Student: The target is the DUF7344 domain-containing protein from Natronolimnobius, and the binder is an antibody Fv with a heavy chain (HC) and a light chain (LC).
Target sequence: MTTHACHLDGEAEIDRLLDVMSNRLRRAVIYYFEEQTERTVESLSSLAAYLSAVIPSLATNAAKIKLIHKHLPQLETTGWLEFDGRTETVVYHGNDYAATLLADLRMTFTDEHDD
Starting binder: VH: DVQLQESGPGLVKPSQSLSLTCSVTGYSITSGRRWSWIRQFPGNKLEWMGYIDSSGKTRFNPSLKSRFSITRDTSKNQFFLKLNSVTTEDTATYYCTRAGFSYHVIAFWGQGTSVTVSS VL: DIQLTQTTSSLSASLGDRVTISCRASQDIYNMLNWYQQKPDGTVKLLIYYASRLYSGVPSRFTASGSGRDYSLAISNLEQEDIATYFCQQGYTKRPTFGGGTKLEIK

Predicted starting complex, target first:
Amino acid sequence: MTTHACHLDGEAEIDRLLDVMSNRLRRAVIYYFEEQTERTVESLSSLAAYLSAVIPSLATNAAKIKLIHKHLPQLETTGWLEFDGRTETVVYHGNDYAATLLADLRMTFTDEHDD
Amino acid sequence: DVQLQESGPGLVKPSQSLSLTCSVTGYSITSGRRWSWIRQFPGNKLEWMGYIDSSGKTRFNPSLKSRFSITRDTSKNQFFLKLNSVTTEDTATYYCTRAGFSYHVIAFWGQGTSVTVSS
Amino acid sequence: DIQLTQTTSSLSASLGDRVTISCRASQDIYNMLNWYQQKPDGTVKLLIYYASRLYSGVPSRFTASGSGRDYSLAISNLEQEDIATYFCQQGYTKRPTFGGGTKLEIK
């Protein structure tokens, strides 16, 4: 019997979560759906505009390109959201671990600096 | 499999507080998802009351204003409803629920507990 | 809040029939519409999510469709166990709302 396989499966899930959460643009997408909108669906154009607004060096068209070619595909592989190419919309399903980690990071870095 | 079970008093007097417990088995309330209270009035109308997520953050239906709160005891894997200043209009069957893989999908429901608010 | 209208409050059908239950939203909800079955004992189960996706373990005789504001649930080859009240629910906003329900009886 090998405990190695069970340990590696848990470590792989941790690595996947941290890898997805390591990018500012992907964190901003998760934060948008978790905290900024009352909707569970958003247009690609509106999402790109939001990213441009919160990342000063990122133009809206560049955000749209990065979403289409890199970040939405990566987020889709997790099952956390879906991109519908026909309507150019993002459906957010959520991820409990990502939401929890993001909330904890914001509590740690924003609330502790309220002084 | 995830199981949710409501418990609490079936009768509450007007102006008092209603407290209910949701006991959860088969899934930790800190492992993810959103945990909600939904009530069904006489005549079948369903109303979402609010949720608590795995980190303890809450969101409530504005119609309940400051009367409503959700708390939890993670060591017992339970979450709780408290509704203050009840009236006969709060008479309903109360369900606790968990979201599915998607936050917008209510995949698991408790059996429901009937609460009557009456003098 | 988004209102969901199920204009038929009850219907009666025979075993083996096909029935259709309608749900109309007060605005476009972009297929964020779910269907639930409530048995007479109060037990509630998810049937359909995202307008047309069958939830795991639900018999394939349940189907659903719709878009925009108009959605429907169809039940083919009605069985005795299908005696229930059926509710639609929108998941388009973080404050979910429900239709008024359609009670199905088998004659």
How does the starting design sit?

Tutor: Everything here about structure or binding is computed; none of it has been measured. Numbering runs sequentially along each chain. In the model, the Fv straddles an acidic helix end, the loop after it, and a strand-loop-strand stretch around H93. HC R34, K57 and R59 form salt bridges with target E34, E35 and E38, while LC R53 pairs with target E82. HC F101, S102 and Y103, in CDR-H3, gather around target H93, and Y103 also hydrogen-bonds E34. On the light chain, M32 packs on target V41 and V91, Y92 lies along R39 to V41, and the K94 side chain reaches backbone groups of F33, E34 and T37.

Student: Step 1 combines HC R33->K in CDR-H1 with LC M32->Y in CDR-L1. Do these mutations favour or disfavour binding to the target?

Tutor: They are predicted to disfavour it, by a large margin, so the start remains the current lead. R33 makes a backbone hydrogen bond to target D96, and M32 packs on V41 and V91. The variant has no trustworthy modelled pose, so its contacts can't be read. One possible reason is that tyrosine's bulk and polar hydroxyl suit the valines less well than methionine does, but the pairing leaves that open.

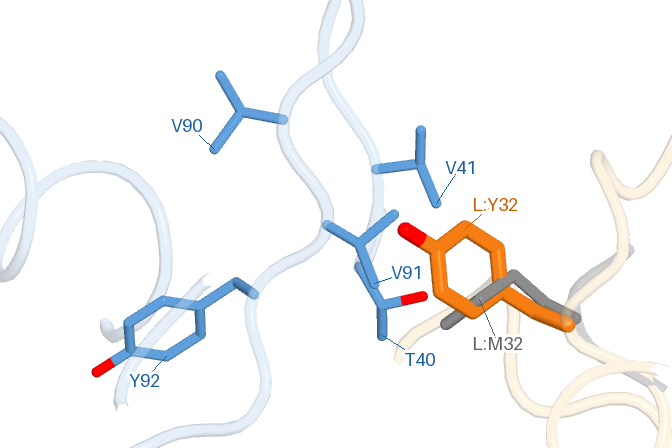
LC M32->Y, with the old side chain in gray, the new one in orange and target residues including V41, V91 and Y92 in blue, the variant being laid onto the earlier design's pose. Only one of the repeated predictions is pictured each time, with dashes for its possible hydrogen bonds; the text goes by what most predictions agree on, which may be fewer bonds.

Student: Step 2 is HC S54->G in CDR-H2 + HC F101->G in CDR-H3 + LC K94->R in CDR-L3. Good or bad for binding?

Tutor: Bad, according to the prediction, and the lead stays. R94 keeps K94's hydrogen bonds to the target backbone and its packing on E38. S54 only grazes target D96, and G54 loses even that. F101 packs on target H93, whereas G101 hardly reaches it. The missing ring is a plausible cause, though the mutations were not tried separately.

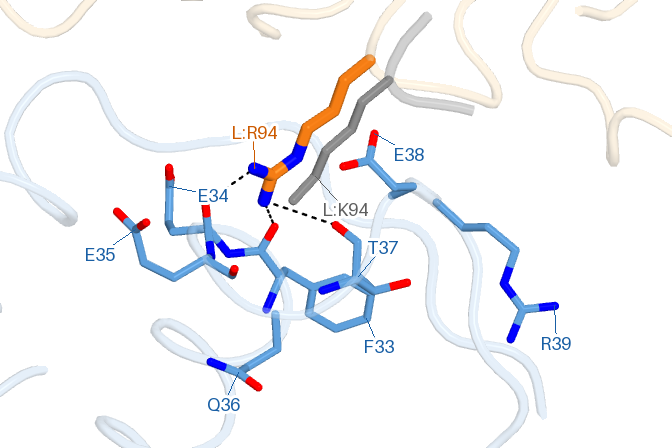
LC K94->R near target F33, E34, T37 and E38.

Student: Step 3 is HC S102->I + HC Y103->E, both in CDR-H3, + LC K94->F. Does this variant bind the target more tightly than the current lead?

Tutor: No; binding is predicted to be far weaker, and the lead is kept. S102 hydrogen-bonds target H93, Y103 bonds and packs on E34, and K94 sits among acidic residues. No reliable pose exists for the variant. Charge offers a likely reason: E103 would bring a negative group towards E34, and F94 gives up a positive one beside E34 and E38.

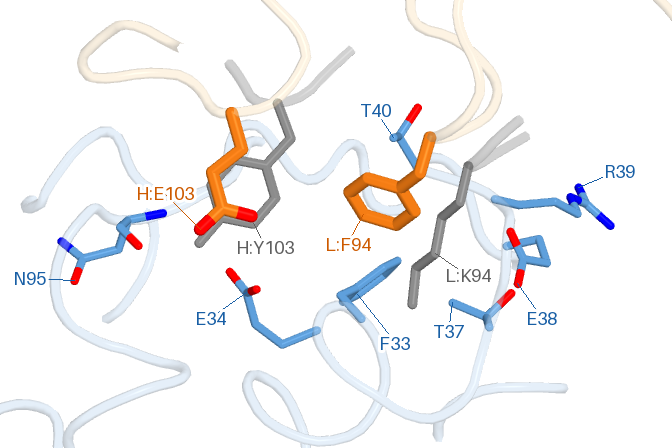
HC Y103->E and LC K94->F, with target residues including E34, T37, E38 and N95.

Student: Step 4 is HC S31->D in CDR-H1 + HC K57->E in CDR-H2 + HC F101->L. Hypothetically, would it make this binder worse at binding the target or better?

Tutor: Worse, the model predicts, so the lead is unchanged. Residue 31 barely brushes target Y97 either way. K57's salt bridge with target E35 disappears in E57, and L101 loses most of F101's packing on H93. Swapping a positive charge for a negative one opposite an acid probably hurts, but L101 may contribute too.

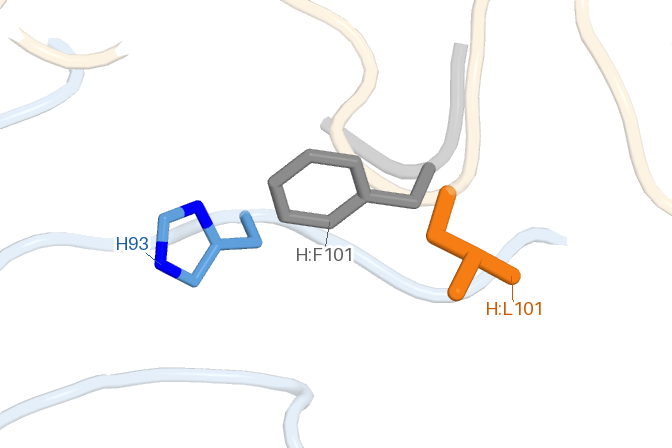
HC F101->L beside target H93.

Student: Step 5 is HC Y27->H in CDR-H1 + HC Y103->L + LC M32->F. Does it favour or disfavour binding?

Tutor: It is expected to disfavour binding strongly, and the lead stays put. Y27 has no steady contact with the target to lose. Y103 does: it hydrogen-bonds E34 and packs on E34 and G94. Leucine has no polar group to replace that bond, which may be part of the problem. The new pose is too uncertain to show what F32 does against the valines.

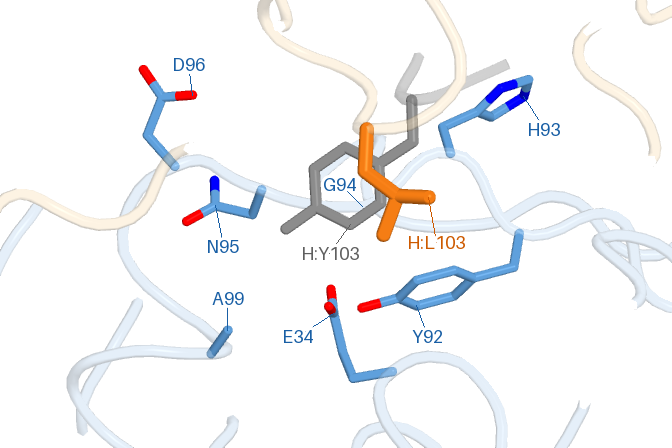
HC Y103->L, with target residues including E34, H93, G94 and D96.

Student: Step 6 is HC G32->Y in CDR-H1 + HC Y103->S + LC R53->K in CDR-L2. Good or bad for binding?

Tutor: Bad, by prediction, and the lead holds. There are gains: Y32 packs on target Y97, HC R34 pairs with D96, and H104 packs on H93. K53 keeps the salt bridge with E82. But S103, though it bonds the backbone of H93, loses Y103's contacts with E34 and G94, and F101 no longer packs on H93. Serine is probably too small to fill tyrosine's place.

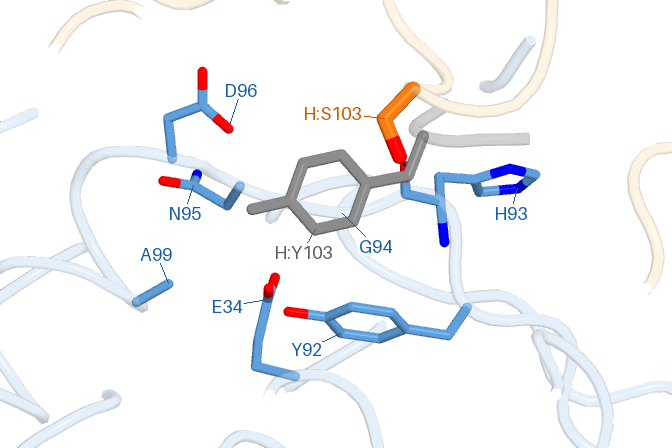
HC Y103->S, with target residues including E34, H93, G94 and D96.

Student: Step 7 is HC Y103->N + HC H104->Y, neighbours in CDR-H3. Does this variant bind more tightly than the current lead?

Tutor: Yes, it is predicted to bind more tightly, and it becomes the current lead. N103 keeps the backbone pairing with target H93 but drops the E34 bond and the packing. HC R33 also loses its bond to D96. In exchange, Y104 packs on T40, Y92 and H93, where H104 touched only T40. The added aromatic contact may outweigh the losses.

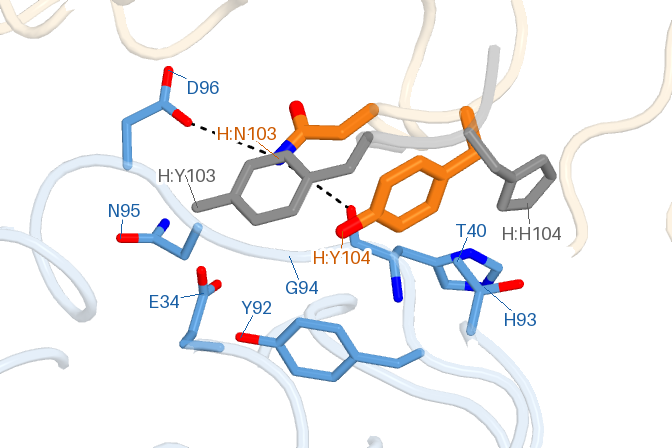
HC Y103->N and HC H104->Y, with target residues including E34, T40, Y92 and H93.

Student: Step 8 is HC F101->Y + LC Y55->H in CDR-L2. Would it make the binder worse or better?

Tutor: Much worse, the prediction says, so the step 7 design remains the lead. LC residue 55 has no steady target contact before or after. Y101 loses F101's packing on target H93, even as LC Y92 gains a hydrogen bond to R39. The added hydroxyl may suit this spot poorly, but the contacts alone don't account for so large a drop.

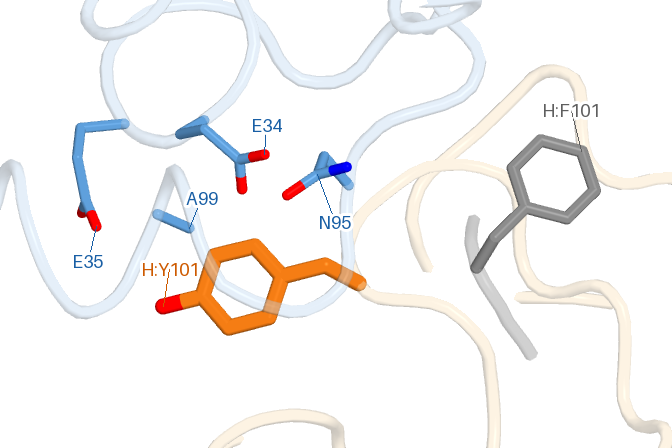
HC F101->Y, with the old binder laid onto the new pose and target E34, E35, N95 and A99 drawn.

Student: Step 9 is HC S31->G + HC F101->Y + LC M32->A. Does it favour or disfavour binding?

Tutor: It is predicted to disfavour binding heavily, and the lead is retained. S31 hardly touches target Y97, while F101 packs on H93 and M32 on V41 and V91. Without a dependable pose, the new contacts are unknown. Either the polar hydroxyl at 101 or the lost bulk at 32 could be responsible.

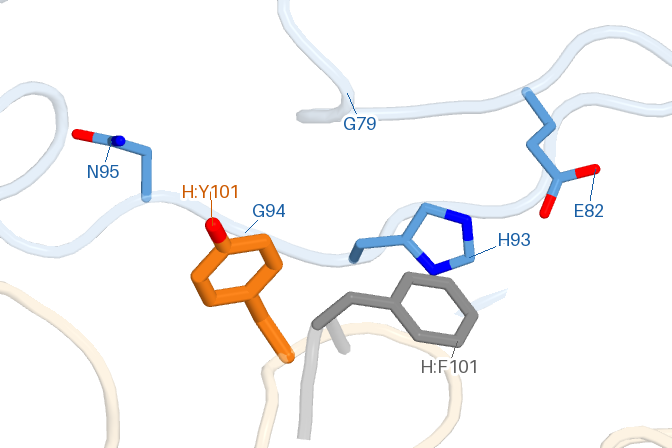
HC F101->Y, the variant laid onto the earlier design's pose, with target residues including E82, H93 and G94.

Student: Step 10 is HC S31->G + HC R33->K + HC F101->Y. Good or bad for binding?

Tutor: Bad, and predicted to be severely so; the lead is unchanged. In the current lead, S31 and R33 only skim target Y97 and D96, so F101, packed on H93, has the most contact to lose. That makes F101->Y the likelier culprit, though the pose is again too unsure to confirm it.

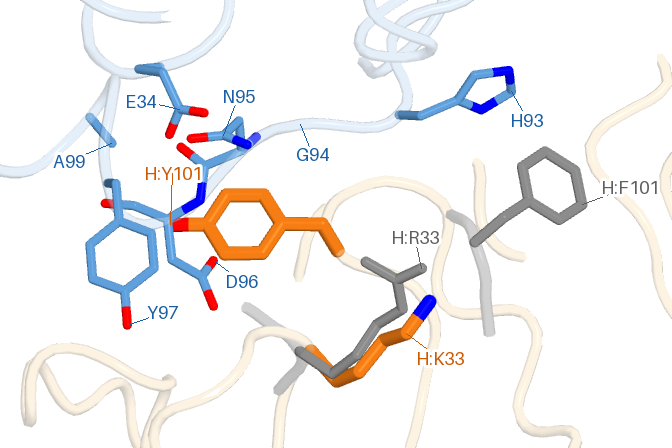
HC F101->Y and HC R33->K, the variant laid onto the earlier design's pose, with target residues including H93, D96 and Y97.

Student: Step 11 is HC S31->G + HC R33->K + LC G91->I in CDR-L3. Does this variant bind more tightly than the current lead?

Tutor: Yes, tighter binding is predicted, and this becomes the current lead. G31 and K33 still only graze target Y97 and D96, and I91 keeps the backbone hydrogen bond to T40. Elsewhere, HC N103 now packs on G94 and LC Y50 bonds and packs on H93, while LC Y30 lets go of V41. The isoleucine side chain makes no direct contact that explains the gain; a small shift in the loops is possible.

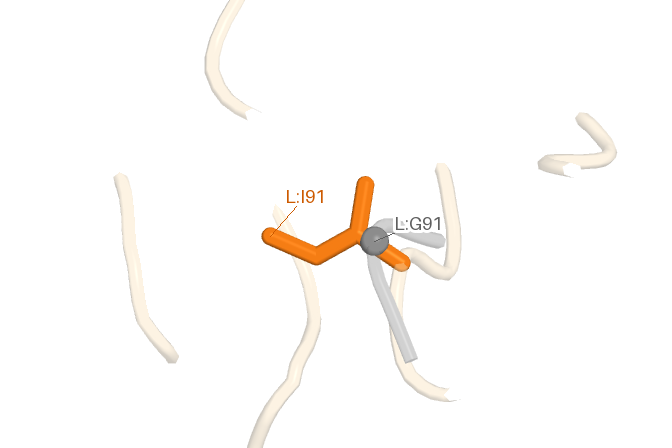
LC G91->I, with no target residue close enough to be drawn.

Student: Step 12 is HC D53->S in CDR-H2 + HC N103->Y + LC M32->A. Would it make the binder worse or better?

Tutor: Better, by prediction, and it takes over as the current lead. D53 sits near target D96, acid against acid, and S53 removes that likely repulsion. Y103 recovers the hydrogen bond to E34 and packs broadly from Y92 to D96. A32 gives up most of M32's valine contact, and HC R34 loses its salt bridge with D96. Charge relief and the large aromatic side chain probably outweigh this, but their shares can't be separated.

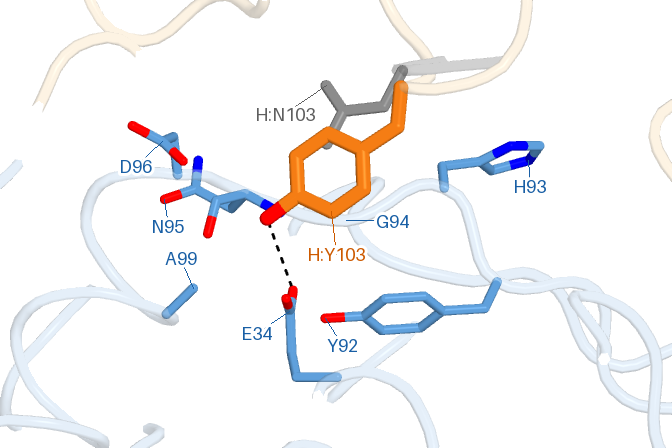
HC N103->Y, with target residues including E34, H93, N95 and D96.

Student: Step 13 is HC T30->L in CDR-H1 + HC S53->N. Does it favour or disfavour binding?

Tutor: Neither: predicted binding is about the same, so the lead stays. Residue 30 bonds target Y97 through its own backbone, which leucine preserves. N53 gains a hydrogen bond and packing on D96, yet no benefit appears, and the contacts don't say why.

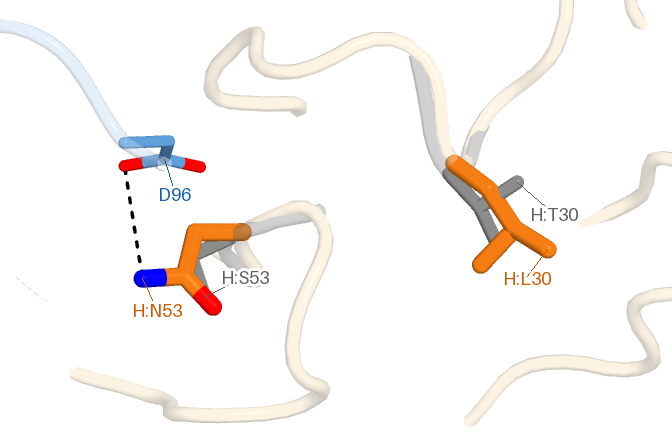
HC T30->L and HC S53->N near target D96.

Student: Step 14 is HC F101->L + HC Y104->E + LC Y92->H in CDR-L3. Good or bad for binding?

Tutor: Bad, the model predicts, and the lead is kept. H92 retains Y92's contacts with target R39, T40 and V41. L101 mostly loses H93, and E104 loses Y92 and barely meets T40. New contacts from HC Y103 to D96 and LC Y30 to V41 don't rescue it. Losing aromatic surface at 101 and 104 is the likely reason, with no way to split the blame.

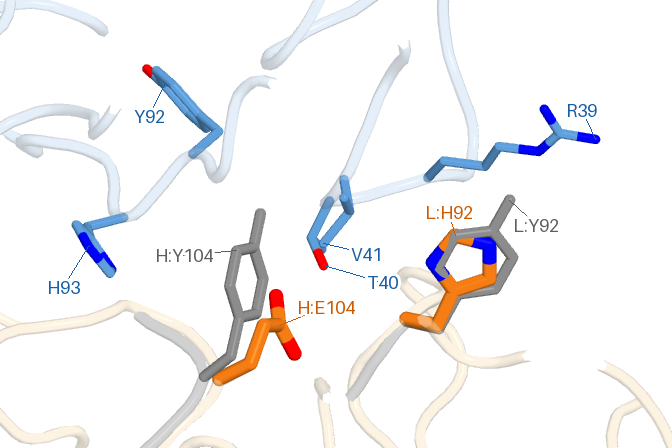
LC Y92->H and HC Y104->E, with target residues including R39, T40, V41 and Y92.

Student: Which design is the overall best, then?

Tutor: The one from step 12, predicted to bind far better than the start. It carries HC S31->G + R33->K + D53->S + H104->Y and LC M32->A + G91->I, with HC Y103 back as it began.
Final binder: VH: DVQLQESGPGLVKPSQSLSLTCSVTGYSITGGKRWSWIRQFPGNKLEWMGYISSSGKTRFNPSLKSRFSITRDTSKNQFFLKLNSVTTEDTATYYCTRAGFSYYVIAFWGQGTSVTVSS VL: DIQLTQTTSSLSASLGDRVTISCRASQDIYNALNWYQQKPDGTVKLLIYYASRLYSGVPSRFTASGSGRDYSLAISNLEQEDIATYFCQQIYTKRPTFGGGTKLEIK

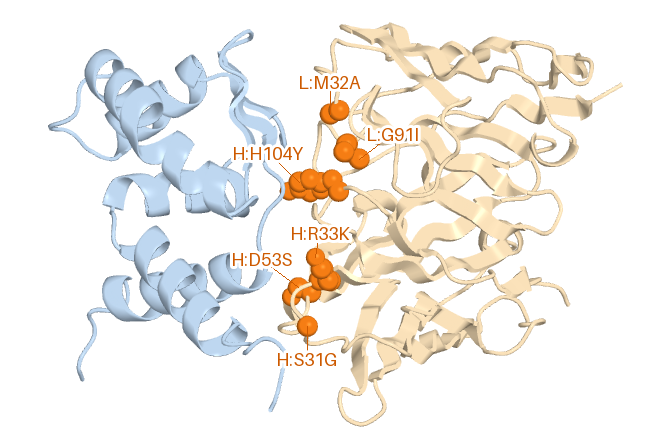
The whole final complex, target in pale blue and binder in pale orange, with side chains that differ from the start as orange spheres.

Student: What does this target want from a binder?

Tutor: The predictions favor positive side chains facing its acids: HC R34, K57 and R59 towards E34, E35 and E38, LC R53 towards E82, and LC K94 beside E34 and E38. Lysine at LC 53 and arginine at LC 94 keep those contacts. Avoid acids here; K57->E loses its salt bridge, and D53 sits close to D96.

Around H93, they favor aromatic side chains in CDR-H3. Phenylalanine looks best at HC 101: every variant with glycine, leucine or tyrosine there fares worse, though always alongside other mutations. Tyrosine suits HC 103, where it reaches E34 as well as H93; asparagine is tolerated beside Y104, but glutamate, leucine and serine appear only in weaker variants. Tyrosine also suits HC 104, and glutamate looks poor.

LC 32 is less settled. Tyrosine and phenylalanine appear only in much weaker variants, while alanine appears in both a much weaker one and the final design. Small changes at HC 31 and 33 seem tolerable, since both residues barely touch the target by then. All of this is a set of modelled preferences, and whether any of these designs really binds remains unknown.